The target is RNA polymerase subunit sigma-24, or possibly one domain of it.

Target sequence: MSRRHEEFEEFARTRTPQLYRSAWMLCGDAHRAEDLVQDTLAKVFVRWHRPLGGGIDNPAAYAHTALVRTYISAQRRRSNHERPTEHLPEQAATGAEHPEGAATRLTLAAALEQLAPLDRAVLVMRYLDDTSVADTAAALGVSGQAVRNRTLRALDRLRAVLGTSLDDLIESGGS

Starting nanobody, numbered sequentially along the chain: QVQLQESGGGLVQPGGSLRLSCAASGTGSNMFFMGWYRQAPGKERELVASILGEGLRFYAESVEGRFTISRDNVKNTLYLQMNSLKPEDTAMYYCRDFLSESWGQGTQVTVSS

This is the structural model for those sequences.
């Protein structure tokens, strides 16, 4: 029990930066991303200490899957609120006059907010978390073909917002 | 069933300090993964700080350097030391046990001249 707690604490310390990066891209807001990471770690902890005798084969992959599932669940609760749907201008965002990498990351996060939560989750899993089509499909409860189709449509929509710089990001990220 | 009770809130001037306490009790309580949240009127509840295990602490960017989370395992109590308080820190502050998903009832902190 004490050894498992120490192992989990080290896992959390090592994985939190990558979980936060994914959470930030999903949420587009620092406070929500921070909360999402903490909720995810709590879920991983419960699984980590399950008395079934087997450990988690790939704890990092489990944590990133749990992160995305938690995000989708939170988004369903938010969409059930009776708030007017906010329609932002359809104009493609023109690049801000901010030359550095921080502006580029904010631009990508803003473009991802143009996507439905499920489509955004697919892209984050596939390209940021390096999760396979099959594992992405299992995590989201959809077919592998649906993952592929959502990926293509989501990339096309992002390309319309970001232009050719998206292709550069995809090729450099690999997978 | 974990039960959480906050205390230590109050009215303080900008630049002042407060120390919040959260006493945990009940069957299955432990202090392994705990946090403080706050909610200002009309805003979403937001994470302020958390502590996991012996030394993994997280702070929201807005409070880093000013707030310190700590835990006393003998007293089964979580603390939040709040220094250099600002008017935007005004909120209801809640204690959370992440593993039992338990919340306290909250304690009001008001920073006003």
């Amino acid at each position: 029990m004490s050894r498992r707690h120490e192992e989990f604490e080290e896992f959390a310390r090592t994985r939190t930066p990558q979980l936060y990066r994914s959470a930030w891209m999903l949420c587009g807001d620092a406070h929500r991303a921070e909360d999402l990471v903490q909720d995810t770690l709590a879920k991983v902890f419960v699984r980590w200490h399950r008395p079934l005798g087997g450990g988690i084969d790939n704890p990092a992959a489990y944590a990133h899957t749990a992160l995305v599932r938690t995000y989708i669940s939170a988004q369903r609760r938010r969409s059930n609120h009776e708030r007017p749907t906010e329609h932002l201008p359809e104009q493609a965002a023109t690049g801000a006059e901010h030359p550095e990498g921080a502006a580029t990351r904010l631009t990508l996060a803003a473009a991802l907010e143009q996507l439905a939560p499920l489509d955004r989750a697919v892209l984050v899993m596939r390209y940021l978390d390096d999760t396979s089509v099959a594992d992405t499909a299992a995590a989201l409860g959809v077919s592998g073909q649906a993952v592929r189709n959502r990926t293509l449509r989501a990339l096309d929509r992002l390309r319309a917002v970001l232009g050719t710089s998206l292709d550069d990001l995809i090729e450099s990220g690999g997978s | 069933q974990v039960q959480l009770q906050e205390s230590g809130g109050g009215l303080v001037q900008p630049g002042g300090s407060l120390r919040l306490s959260c006493a945990a009790s009940g069957t299955g309580s432990n202090m392994f993964f705990m946090g403080w949240y706050r909610q200002a009127p009309g805003k979403e509840r937001e994470l302020v700080a958390s502590i996991l295990g012996e030394g993994l602490r997280f702070y929201a960017e807005s409070v880093e350097g000013r707030f310190t989370i700590s835990r006393d395992n003998v007293k089964n109590t979580l603390y939040l030391q709040m220094n250099s308080l600002k008017p935007e820190d005004t909120a209801m502050y809640y204690c959370r046990d992440f593993l039992s998903e338990s919340w306290g009832q909250g304690t009001q902190v008001t920073v006003s001249s």

Structures and binding changes alike are computed, not measured, and reflect how a prediction model rates each variant's interface.

What happens when the starting nanobody, our first reference, receives F32->Y in CDR1 and E54->K in CDR2? Predicted affinity is much lower. In the reference, F32 rests against target H5 and F45, while the backbone of E54 hydrogen-bonds to target E9. The substitutions add a hydroxyl and reverse a charge, but the variant cannot be placed reliably on the target, and their effects cannot be separated.

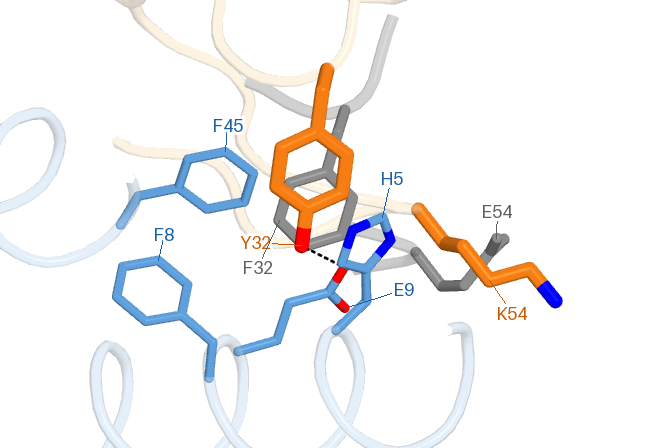
F32->Y and E54->K near target H5, F8, E9 and F45, with old side chains gray, new ones orange and target residues blue. In every panel, a dashed line is a polar contact in that particular model; a bond that most other predictions lack is treated as absent in the text.

How do F32->L and F33->W fare together in CDR1? They bring a large predicted loss. The reference's F33 lies against target Q38, L41 and A42, and F32 against H5 and F45. Shrinking one side chain while enlarging its neighbor may spoil that fit, though the pose is too uncertain to show how.

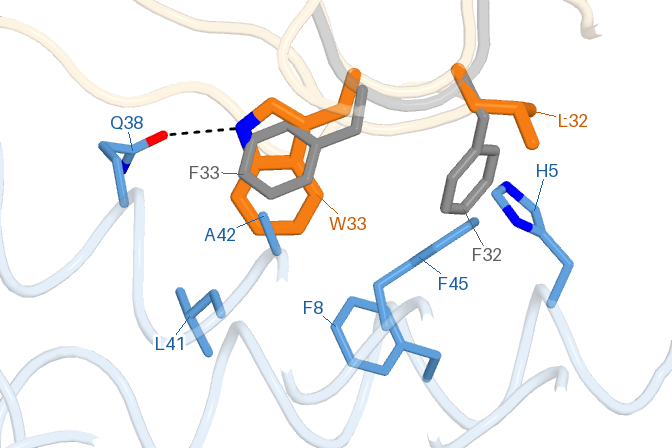
F32->L and F33->W with target H5, F8, Q38, L41, A42 and F45.

What if the same two positions take F32->Y and F33->R? The variant is a far poorer predicted binder, with no dependable pose. Arginine brings a charge where phenylalanine met the nonpolar target residues L41 and A42. That is plausibly costly, but the tyrosine could also be responsible.

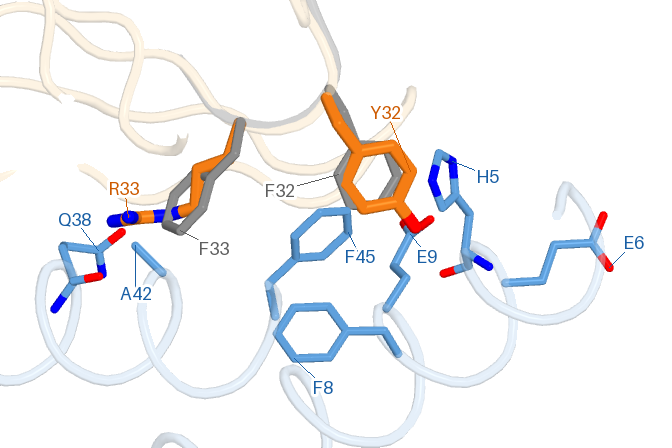
F32->Y and F33->R, overlaid on the reference pose, with target H5, E6, F8, E9, Q38, A42 and F45.

What does F32->I do alone? Predicted affinity decreases. Isoleucine still touches target F45 but no longer reaches H5, and binder L52 loses its contact with target E9. The broad aromatic ring seems to bridge two target helices in a way this smaller, branched side chain cannot.

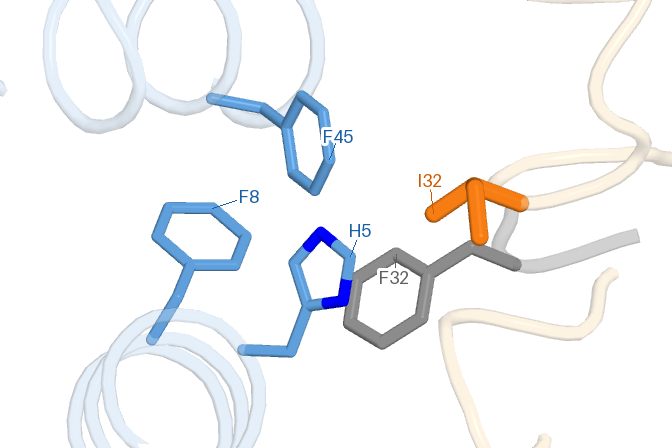
F32->I with target H5, F8 and F45.

How does the design respond to S50->D and F58->P in CDR2? It is far inferior by the score. In the reference, S50 hydrogen-bonds to target Q38 and F58 leans on target E34. Aspartate adds negative charge near an acidic stretch of the target, and proline restricts the backbone. Either might matter, but no trustworthy pose emerges.

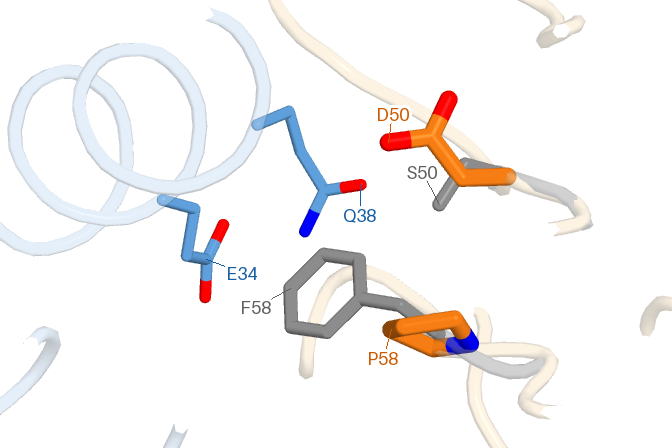
S50->D and F58->P, overlaid on the reference pose, with target E34 and Q38.

What comes of L56->P, also in CDR2? Predicted affinity falls sharply. Proline touches target A12 and R13 just as leucine does, while a contact with target E9 passes from binder L52 to F32. These small shifts hardly explain the loss. Proline's rigid ring and missing backbone NH may suit this loop poorly.

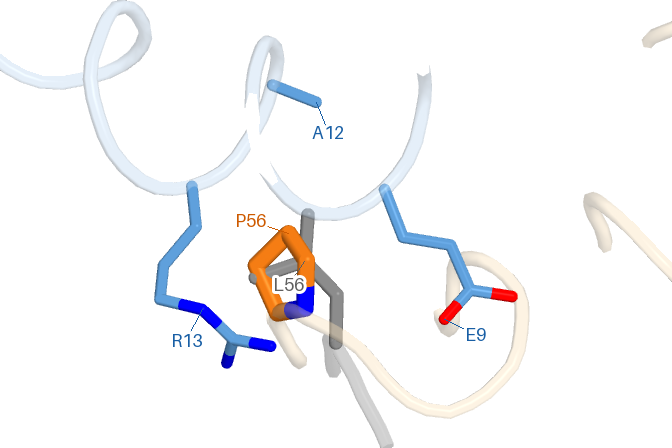
L56->P with target E9, A12 and R13.

What is the effect of F58->M on its own? Predicted affinity is higher. Phenylalanine lies against the acidic target E34, whereas methionine reaches target Q38 and L41. Its flexible, nonpolar chain probably finds a better partner in that leucine. This variant becomes the reference.

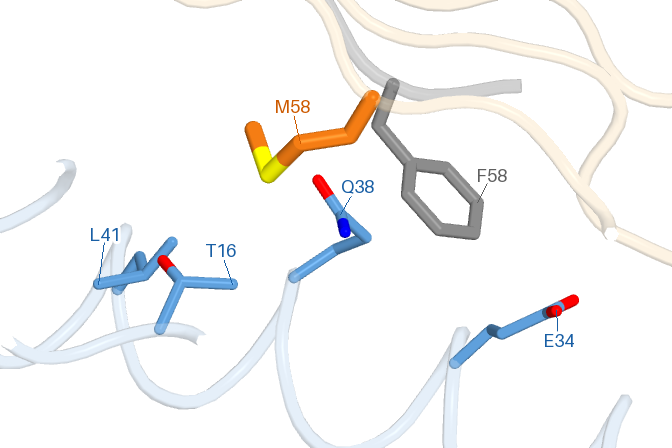
F58->M with target T16, E34, Q38 and L41.

With M58 in place, what does E54->M do in CDR2? It causes a large predicted loss. The reference's E54 touches target M1 and makes a backbone hydrogen bond to target E9. Methionine could in principle keep both, so the contacts do not explain why the pose becomes uncertain. As lysine also appeared here in a much poorer variant, the acidic side chain may itself matter.

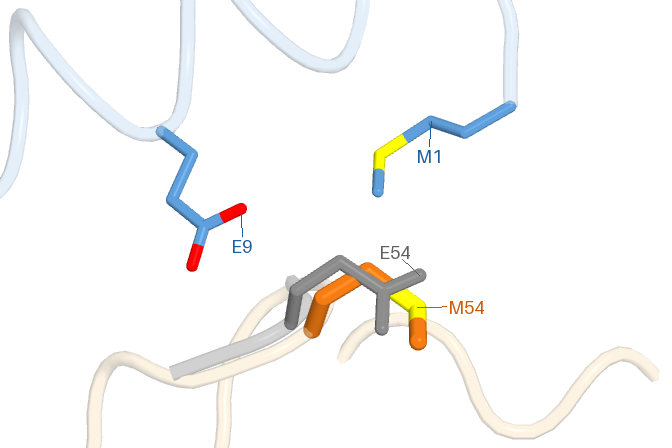
E54->M with target M1 and E9.

How does F98->H play out in CDR3? The result is a better predicted binder. Histidine sits against target Q38 as phenylalanine does, and a smaller, polar ring may suit that amide better. The contacts offer no clear explanation, however: binder Y37 loses its hydrogen bond and packing with target D35, and binder M58 leaves Q38. H98 joins M58 in the reference.

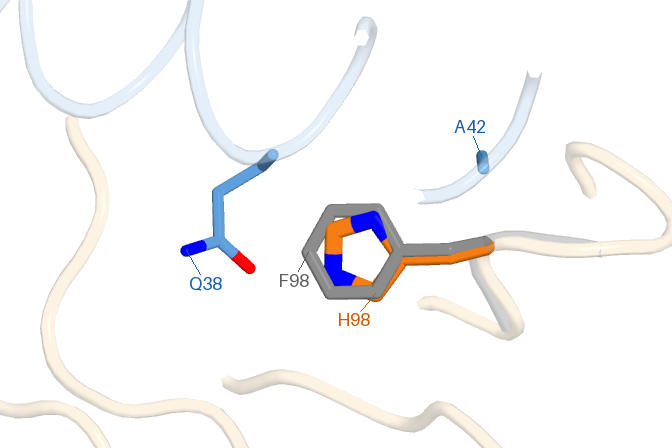
F98->H with target Q38 and A42.

What follows from L56->F in CDR2 combined with L99->K in CDR3? Predicted affinity increases. F56 keeps leucine's backbone hydrogen bond to target E9 and its contacts with A12 and R13, and extends along the helix to T16. K99 stays against target F45, presumably through its hydrocarbon stem, but gives up A42. Binder H98 now touches A42 and hydrogen-bonds to target Q38, while binder F33 loses Q38 and binder E61 comes close to the like-charged target E34. The added packing and hydrogen bond may outweigh those costs, though neither substitution can be credited alone. Both are carried into the reference.

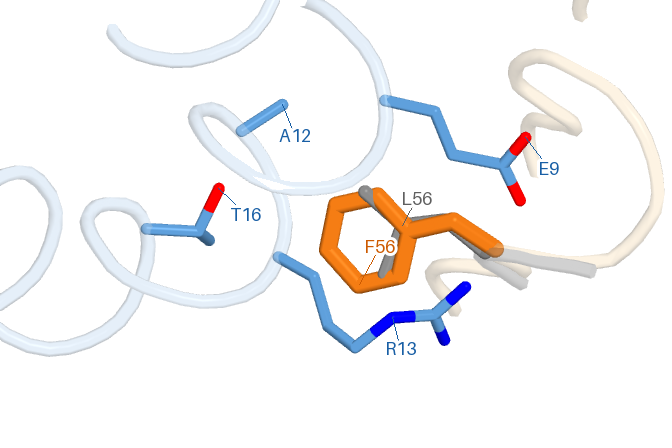
L56->F with target E9, A12, R13 and T16.

Where does F56->W take the design? Predicted affinity is much lower. Tryptophan still covers target A12, R13 and T16, but the backbone hydrogen bonds from binder positions 55 and 56 to target E9 disappear. Binder F32 also loses target F8, and binder L52 loses target A12. The larger ring system probably nudges CDR2 out of position.

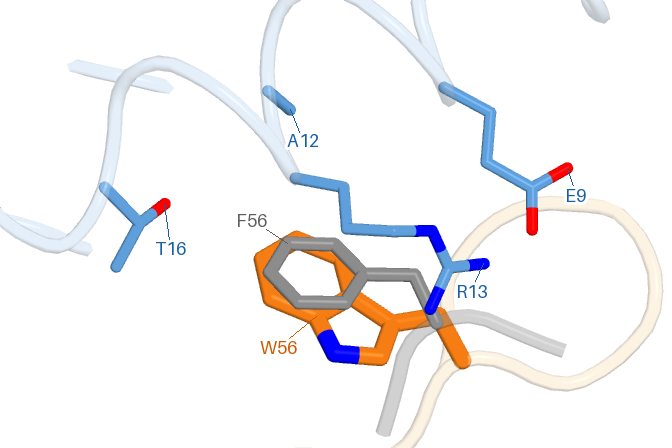
F56->W with target E9, A12, R13 and T16.

What about G53->F, within the same loop? The variant is far inferior by the score, and its placement is unreliable. The reference's glycine only grazes target E9. There may be no room for a ring here, or the loop may need a backbone shape that glycine adopts easily.

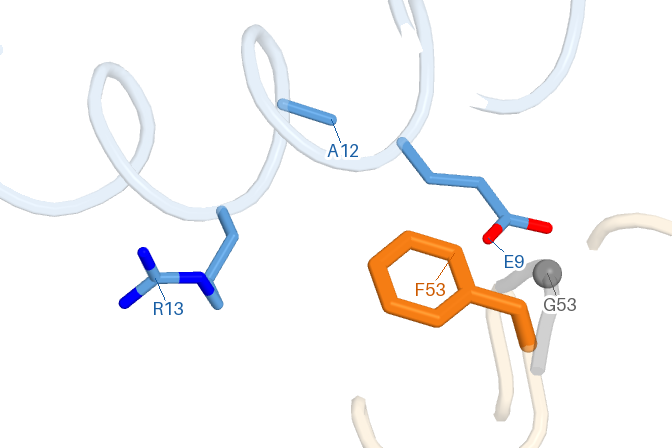
G53->F with target E9, A12 and R13.

How do F32->K and F56->M perform as a pair? Predicted affinity drops steeply. In the current reference, F32 nestles among target H5, F8 and F45, and F56 spans target A12, R13 and T16. Both rings give way to flexible chains, one bringing charge to an aromatic patch. Lost packing is a reasonable guess, but there is no firm pose to confirm it.

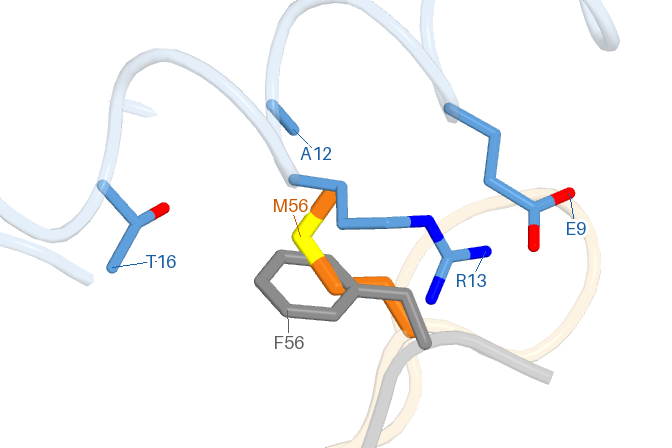
F56->M, overlaid on the reference pose, with target E9, A12, R13 and T16.

And if those positions receive F32->L and F56->R? There is a large predicted loss, again without a settled pose. Leucine offers target H5, F8 and F45 less surface than phenylalanine, and arginine could be repelled by target R13. Since position 32 changes in both this trial and the previous one, neither shows how methionine or arginine alone would do at 56.

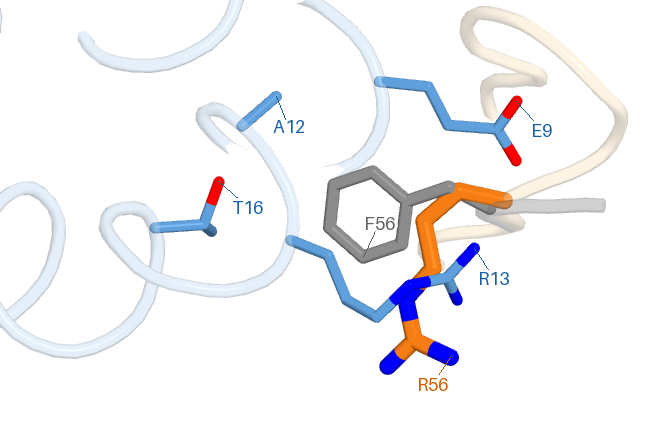
F56->R, overlaid on the reference pose, with target E9, A12, R13 and T16.

What results from L52->F together with G55->L in CDR2? This is a much poorer predicted binder. The reference's L52 fits against target F8, E9 and A12, and the G55 backbone hydrogen-bonds to E9. Both substitutions add bulk where the loop meets the helix, so crowding is plausible, although the variant's pose is too doubtful to tell.

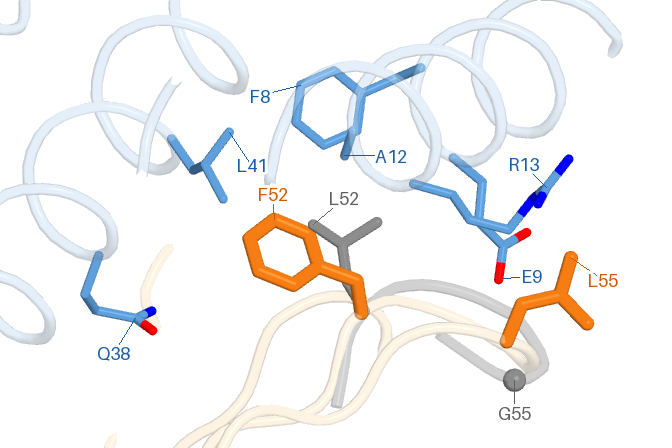
L52->F and G55->L with target F8, E9, A12, R13, Q38 and L41.

The best design overall carries L56->F, F58->M, F98->H and L99->K. Its predicted affinity is far higher than that of the starting nanobody, and its interface is modelled with confidence.

Final sequence: QVQLQESGGGLVQPGGSLRLSCAASGTGSNMFFMGWYRQAPGKERELVASILGEGFRMYAESVEGRFTISRDNVKNTLYLQMNSLKPEDTAMYYCRDHKSESWGQGTQVTVSS

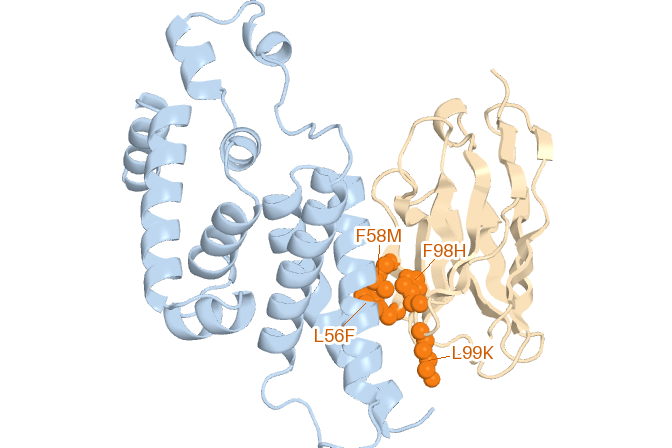
The final complex, with the target pale blue, the binder pale orange and the side chains that differ from the start as orange spheres.

What, then, does this target want from a binder? The predictions favor nonpolar packing against its helices, supported by well-placed hydrogen bonds. In CDR1, they favor phenylalanine at 32, against target H5, F8 and F45. F33 covers target L41 and A42, although it was never varied alone.

In CDR2, they favor keeping L52, G53, E54 and G55, with the backbone of positions 54 to 56 hydrogen-bonded to target E9. Phenylalanine at 56, introduced together with K99, covers target A12, R13 and T16, and a flexible methionine at 58 reaches target L41.

Target Q38 has polar partners in binder S50 and H98, while binder K99 lies against target F45. The modelled interface also includes salt bridges from binder E44 to target R32 and R78 and from binder R96 to target D39, plus a hydrogen bond from binder E46 to target H31, none of which was tested by substitution.

The predictions argue against replacing F32 or E54, putting a bulky ring at 53, or placing proline or tryptophan at 56. Charge at 33, the S50->D and F58->P pair, and extra bulk at 52 and 55 also look unfavorable, though that evidence comes only from paired substitutions.